The target was glutathione peroxidase from Acetobacteraceae.

Target sequence: MTTAYDFTLPGLEAGTINLNDYRGRPLLIVNTASKCGFTPQYEGLQAIWCQFKKAGLVVIGVPSNDFGKQEPGTASEIADFCHRNYGVSFPMAARGSVKGANAIPLFQWLNKECGFLGCPRWNFYKYLINRSGQPAAWFSSLTPPTSPRVRDAIERTLLNG

Starting minibinder sequence: QEVSEDDLQKLKDELSENKGYVIEVAESSGDREAIRRFVESIRDHFAAANIKGDEAFFDYFRQ

The predicted pose of the binder on its target:
């Protein structure tokens, strides 16, 4: 049975994000963009990361240019933007596609597992992965990452899996 | 592919909970049209499933 931990992502600036290294930990996977009205959600994602990382949560950003061409920059430009403007310290993957047949393997799997409406339809969809590596919830661009709905879901996965 | 009723209710709840936030993002960014199109695509799913949306909220984007 495929889990989120079976996937590997190229790192934004260098190296590899091997999700198997996070086995047993909940993940919050988010497709991101630098030039989107929802881009300030980076601040909330960083806050969630800081709040829950010691309890085991891993926040992972996946930049994508799929929606409105709002992530056109180089890897260095994306990384510099995230660090300078929002102090992002959670893992960031290299830019990749998150929709359709050309989506990166992680998102092909998420799109299959989360159903038609759980597929990303804009920037800053959020996918909560439980401690068994299975999708537990998704949240659209409309839901800020610091909302009670997201926090409560994270707390449930930390307690129960 | 069939649209899940549970997922539609989830989107309805997300929209209802975050109307003010979404309006503020649309007004403070260069993204008003992109956000309008995204929100209207959600409304179209409600209509296709005979689920009432928040028509006053959607009317905001028609101006």

All structures and effects on binding described here are computed estimates that have not been tested experimentally.

With N18L introduced into the binder, binding was predicted to weaken sharply. N18, in helix 1, had rested against target L142, and the mutant could not be placed on the target with confidence. Leucine might seem a natural partner for another leucine, so the result suggested that the polar amide or shape of asparagine mattered here. The starting design remained the parent sequence.

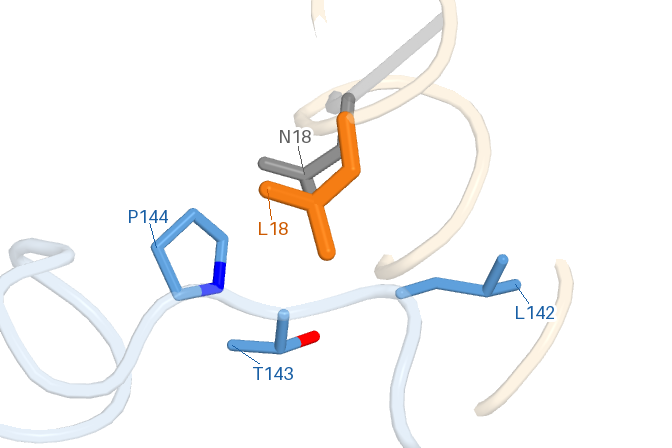
N18L laid onto the parent's pose, with the old side chain in gray, the new one in orange, and target L142, T143 and P144 in blue. These views use one predicted model apiece and draw its polar contacts as dashes; the description keeps to bonds found in a majority of the models.

D7Y, K10E and D13V were evaluated together in helix 1, and the prediction was strongly unfavorable. Y7 kept the contact of D7 with target W138 but not with L117. K10 had lain against target W138 and hydrogen-bonded to its backbone, whereas E10, unable to donate that bond, only grazed target R149. V13 still touched R149 but could no longer form a salt bridge. Binder E14 gained a contact with target T143, which apparently did not offset these losses, and the mutant was dropped.

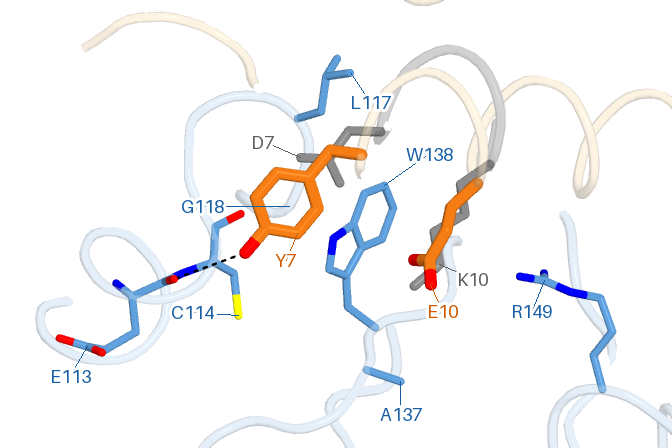
D7Y and K10E, with target L117, W138 and R149.

For the D7M and A34M mutant, binding was expected to be weaker than that of the parent sequence. M7 touched target W138 but, like Y7, lost L117. In helix 2, M34 met target W122 as alanine had, so its extra bulk found no new partner. Either mutation could have been responsible, and neither was kept.

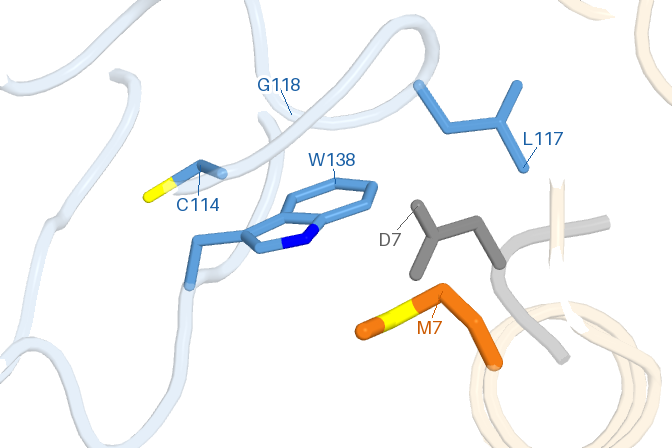
D7M, with target C114, L117, G118 and W138.

When V3I was introduced, modelled binding improved. This position, in the binder's N-terminal loop, lay against target F116 and L117 both before and after the mutation. The additional carbon of isoleucine probably covered that hydrophobic patch more fully. V3I entered the parent sequence.

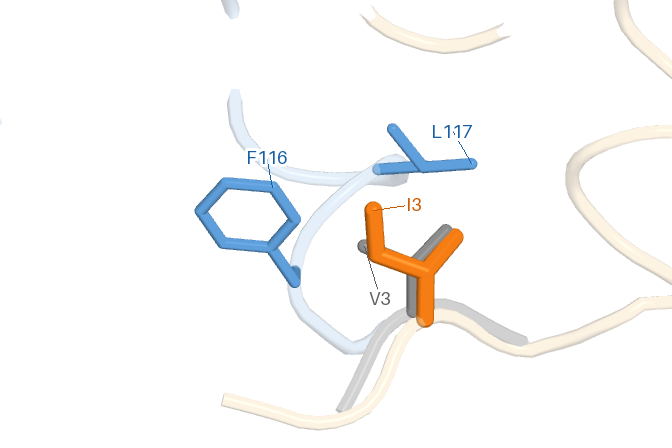
V3I beside target F116 and L117.

K10E and D13E were assessed as a pair, and the computed effect was strongly unfavorable. E13 preserved the salt bridge to target R149, and E10 formed one too, at the price of the lysine's contact and backbone hydrogen bond with target W138. Both mutants carrying K10E had fared very poorly, suggesting that the hold on W138 was worth more than further negative charge near R149, although K10E was not tested alone. The parent sequence stood.

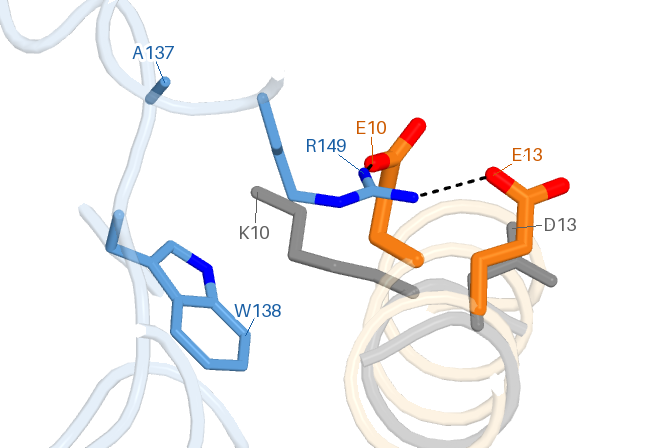
K10E and D13E, with target A137, W138 and R149.

For the A34G and H45F mutant, altered in helix 2, binding was expected to be stronger than the parent's. F45 met target F116 and L117 as histidine had, and its less polar ring plausibly suited them better. G34 kept only a glancing contact with target W122, while new contacts appeared between binder S29 and target G37, binder R37 and target W122, and binder F38 and target F38. Removing the alanine methyl may have let those neighbors settle closer, but the contributions could not be separated. Both mutations were carried forward.

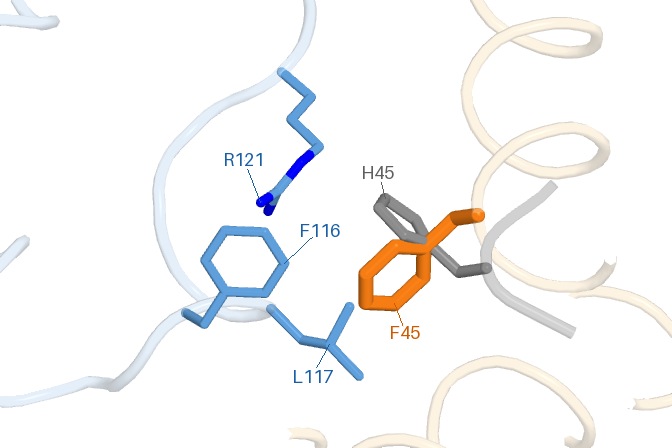
H45F, with target F116, L117 and R121.

With L8A, R37E and I42V in place, binding was predicted to stay about the same. Shortening L8 in helix 1 removed most of its contact with target L117. In helix 2, E37 lay against target W122 as arginine had, and neither I42 in this parent nor V42 touched the target consistently. The salt bridge from binder D13 to target R149 also disappeared. These losses were either minor or compensated, and the parent sequence was retained.

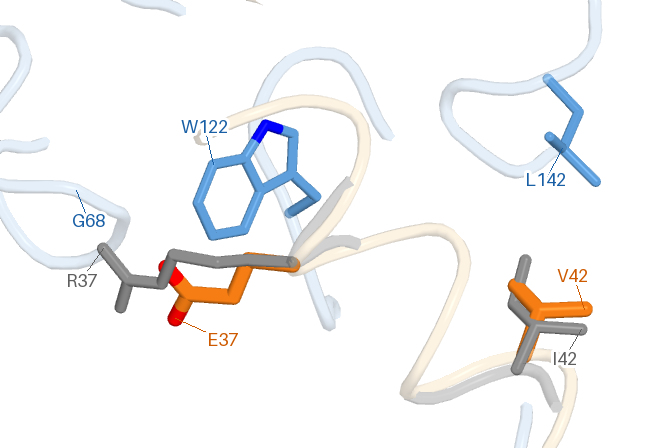
R37E and I42V, with target G68, W122 and L142.

D7F and F45M were evaluated together, and the prediction was strongly unfavorable. F7 lost the contacts of D7 with target L117 and W138, while M45 stayed on target F116 and L117 and also reached R121. The binder shifted, bringing its K19 and I23 onto target L142 and its V22 onto target F38, but separating K10 from target W138 and D13 from target R149. The new contacts seemed a poor exchange for the original seating of helix 1. Every bulky hydrophobic replacement of D7 had accompanied a predicted loss, though always alongside other mutations. This pair was set aside.

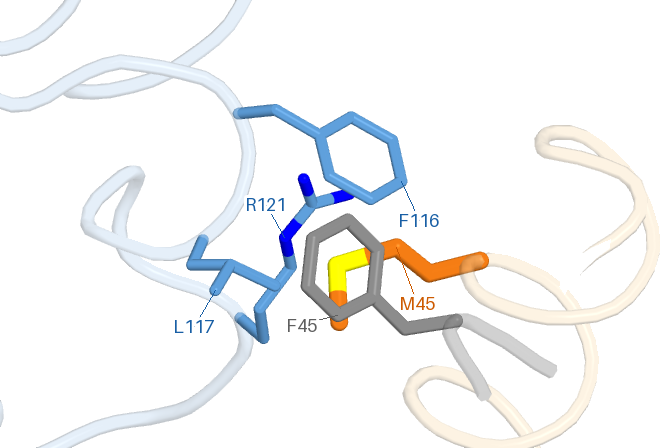
F45M near target F116, L117 and R121, with the old binder laid onto the new pose.

For the L15F, E17D and V25I mutant, binding was expected to be weaker than the parent's. Each of these helix 1 positions kept its target partners: L142 for F15, a salt bridge with R149 for D17, and G37 and F38 for I25. Binder D13 lost its salt bridge, but that had also happened in a neutral mutant, so the contacts did not readily explain the decline. None of the mutations was kept.

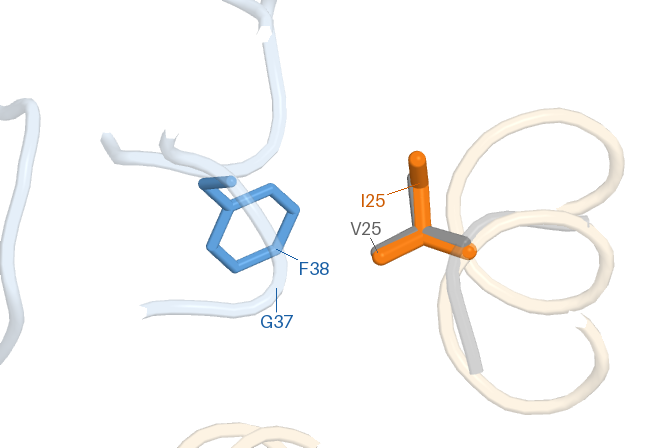
V25I beside target G37 and F38.

When R37E was introduced alone, modelled binding stayed about the same. Both side chains rested against target W122. Since reversing the charge made little difference, the contact probably relied on the methylene groups that arginine and glutamate share. The parent sequence kept R37.

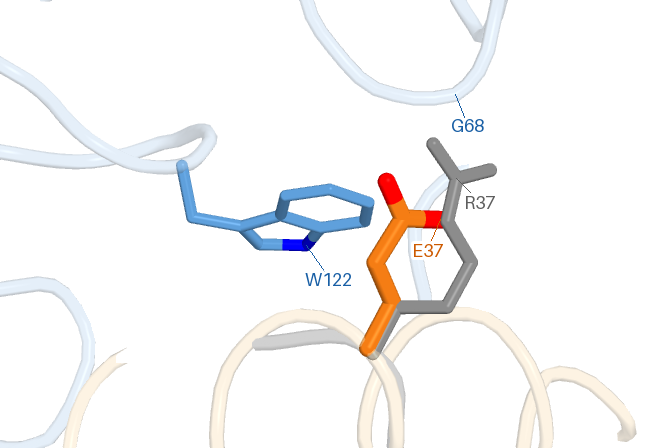
R37E beside target G68 and W122.

Y21I, F38L and I42V were assessed together, and the computed effect was strongly unfavorable, with no reliable bound arrangement. In the parent, Y21 of helix 1 lay against target F38 and P144 and hydrogen-bonded to Q41. Binder F38, in helix 2, sat among target F38, R121, W122, Y125, S141 and L142. Smaller aliphatic residues would fill these sites less completely, and isoleucine lacks the tyrosine hydroxyl. I42V had already appeared in a neutral mutant, so losing one or both rings was the likelier cause. The mutant was discarded.

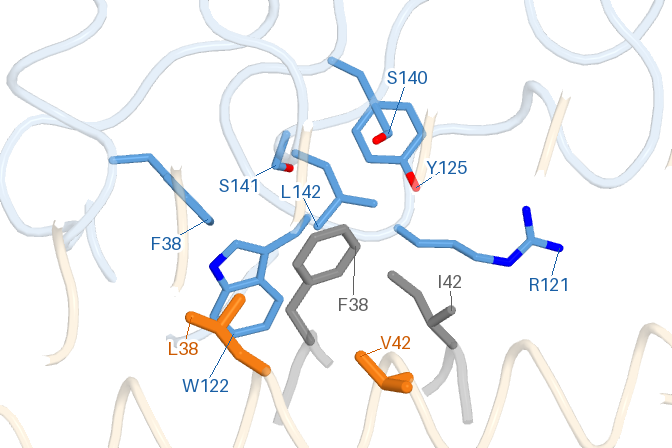
F38L and I42V laid onto the parent's pose, with target F38, R121, W122, Y125 and L142.

For the E14N, R37K and F38Y mutant, binding was expected to fall below the parent's. E14, in helix 1, had touched target F139, S140, L142 and T143, hydrogen-bonding to S140, T143 and the S140 backbone. The shorter N14 kept the side-chain bonds and L142, but lost the backbone bond and F139. K37 stayed on target W122, and Y38 retained the ring's contacts while adding hydrogen bonds to target Y125 and S140. Meanwhile, binder D7 and K10 came away from target W138. The added bonds apparently did not make up for a loosened helix 1, or the hydroxyl itself was costly to bury. The parent sequence was unchanged.

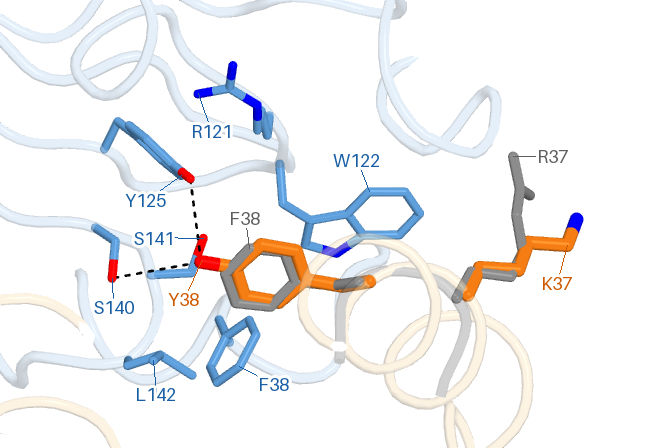
F38Y and R37K, with target F38, W122, Y125, S140 and L142.

With S4M, E14V and Y21R introduced, binding was predicted to weaken sharply, and the mutant could not be positioned reliably. S4, in the N-terminal loop, had only brushed target L117, so the other mutations were more suspect. Valine could not reproduce the hydrogen bonds of E14 to target S140 and T143, and arginine put a flexible, charged chain where a ring had met target F38 and P144. None was carried forward.

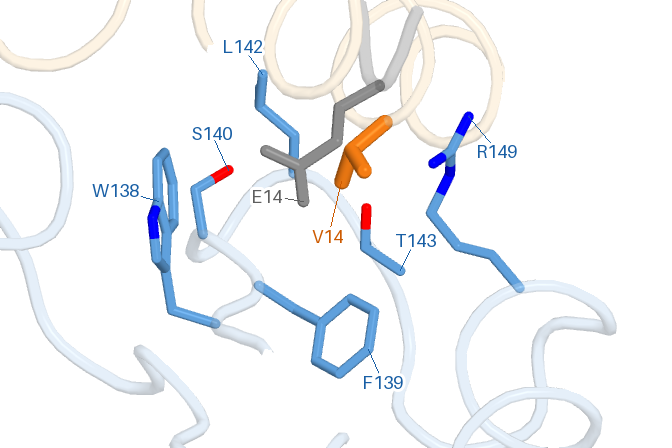
E14V laid onto the parent's pose, with target F139, S140, L142 and T143.

E5K and R37E were evaluated together, and the prediction was neutral. Position 5, in helix 1, made no lasting target contact with either charge, and E37 again lay against target W122. Neither charge appeared important to the interface, and the parent sequence stood.

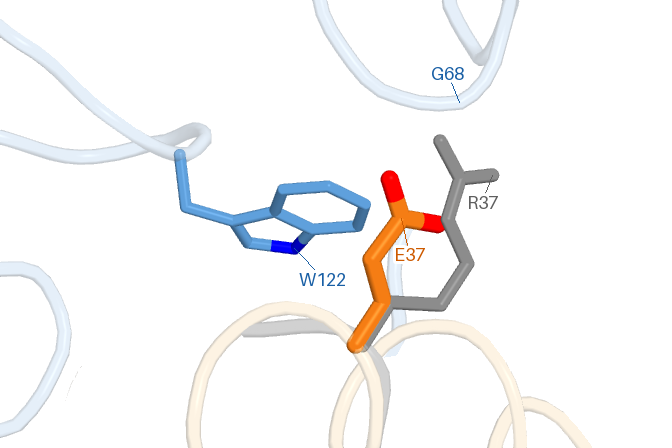
R37E, with target G68 and W122.

For the D31N mutant, binding was expected to be weaker than the parent's. From the loop between helices 1 and 2, D31 had touched target C36 and G37 and hydrogen-bonded to Q70 and the G37 backbone. N31 only skimmed target Q70 and W122. Binder S29, I35 and R37 also lost their respective contacts with target G37, F38 and W122. Because asparagine is nearly the same size as aspartate, the carboxylate, a stronger hydrogen-bond acceptor, seemed to be what pinned down this region. D31 was retained.

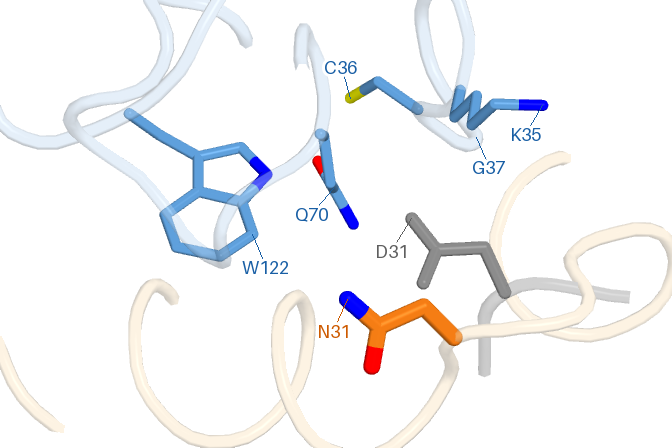
D31N, with target C36, G37, Q70 and W122.

When E14F was introduced, modelled binding weakened greatly. The ring lay against target R149 and made none of the glutamate's hydrogen bonds to target S140 and T143. Binder K10 also lost its bond to the backbone of target W138, and binder N18 lost those it made in this parent to target T143 and the L142 backbone. E14 thus appeared to support a polar network along helix 1, consistent with the declines of the mutants containing E14N and E14V. The N18 bonds also offered a possible explanation for N18L. The parent kept E14.

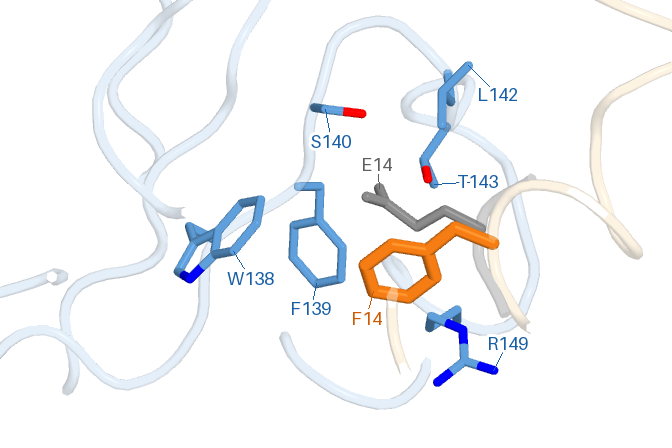
E14F, with target W138, S140, L142, T143 and R149.

K12A, L15I and R37E were assessed together, and the prediction was favorable. In helix 1, neither K12 nor A12 contacted the target consistently, and I15 touched target L142 more lightly than leucine had. E37 stayed on target W122, while binder E14 lost its contact with target F139. These contacts did not explain the gain. R37E had been neutral alone, which pointed to K12A, L15I or the combination, perhaps through alanine's preference for helices. All three mutations were kept.

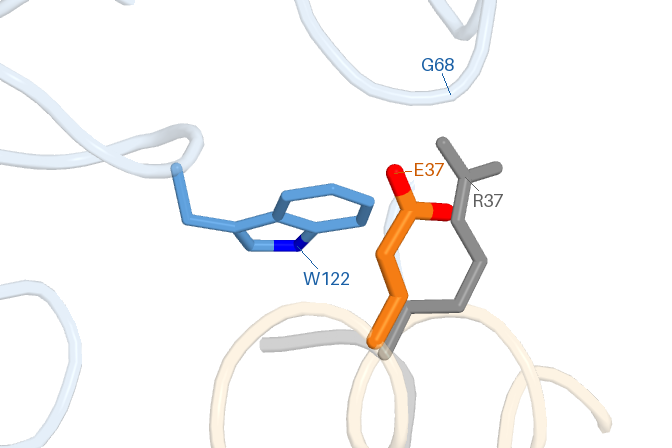
R37E near target G68 and W122.

This last mutant was the best design overall. It carried V3I, K12A, L15I, A34G, R37E and H45F, had a confidently modelled interface, and was predicted to bind far better than the starting design.

Final sequence: QEISEDDLQKLADEISENKGYVIEVAESSGDREGIREFVESIRDFFAAANIKGDEAFFDYFRQ

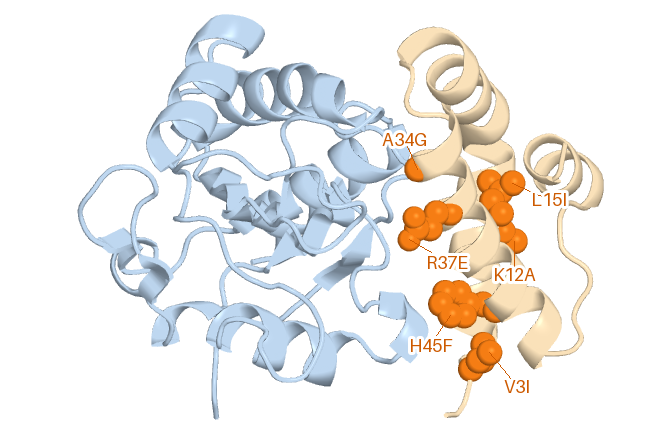
The final complex, with the target in pale blue, the binder in pale orange, and side chains that differ from the start as orange spheres.

Overall, the predictions favored a polar anchor along helix 1: lysine at 10 for the backbone of target W138, glutamate at 14 for target S140 and T143, and asparagine at 18 for target T143 and the L142 backbone. Acidic residues at 13 and 17 paired with target R149, although the D13 bridge seemed dispensable. In the loop, aspartate at 31 held target G37 and Q70. The evidence was firmest for E14, N18 and D31, each of which was mutated alone.

Around these anchors, the predictions favored hydrophobic cover for target F116 and L117, supplied by isoleucine at binder position 3 and, less certainly, phenylalanine at 45, which arrived with glycine at 34. They also favored keeping binder Y21 against target F38, Q41 and P144, and binder F38 in the site lined by target W122, Y125 and L142. Binder positions 5 and 37 tolerated either charge. The changes to avoid were hydrophobic replacements at 14 or 18 and loss of the charge at 31. Combined mutants further argued against an acid at 10, a bulky hydrophobic residue at 7, and removal of the rings at 21 and 38.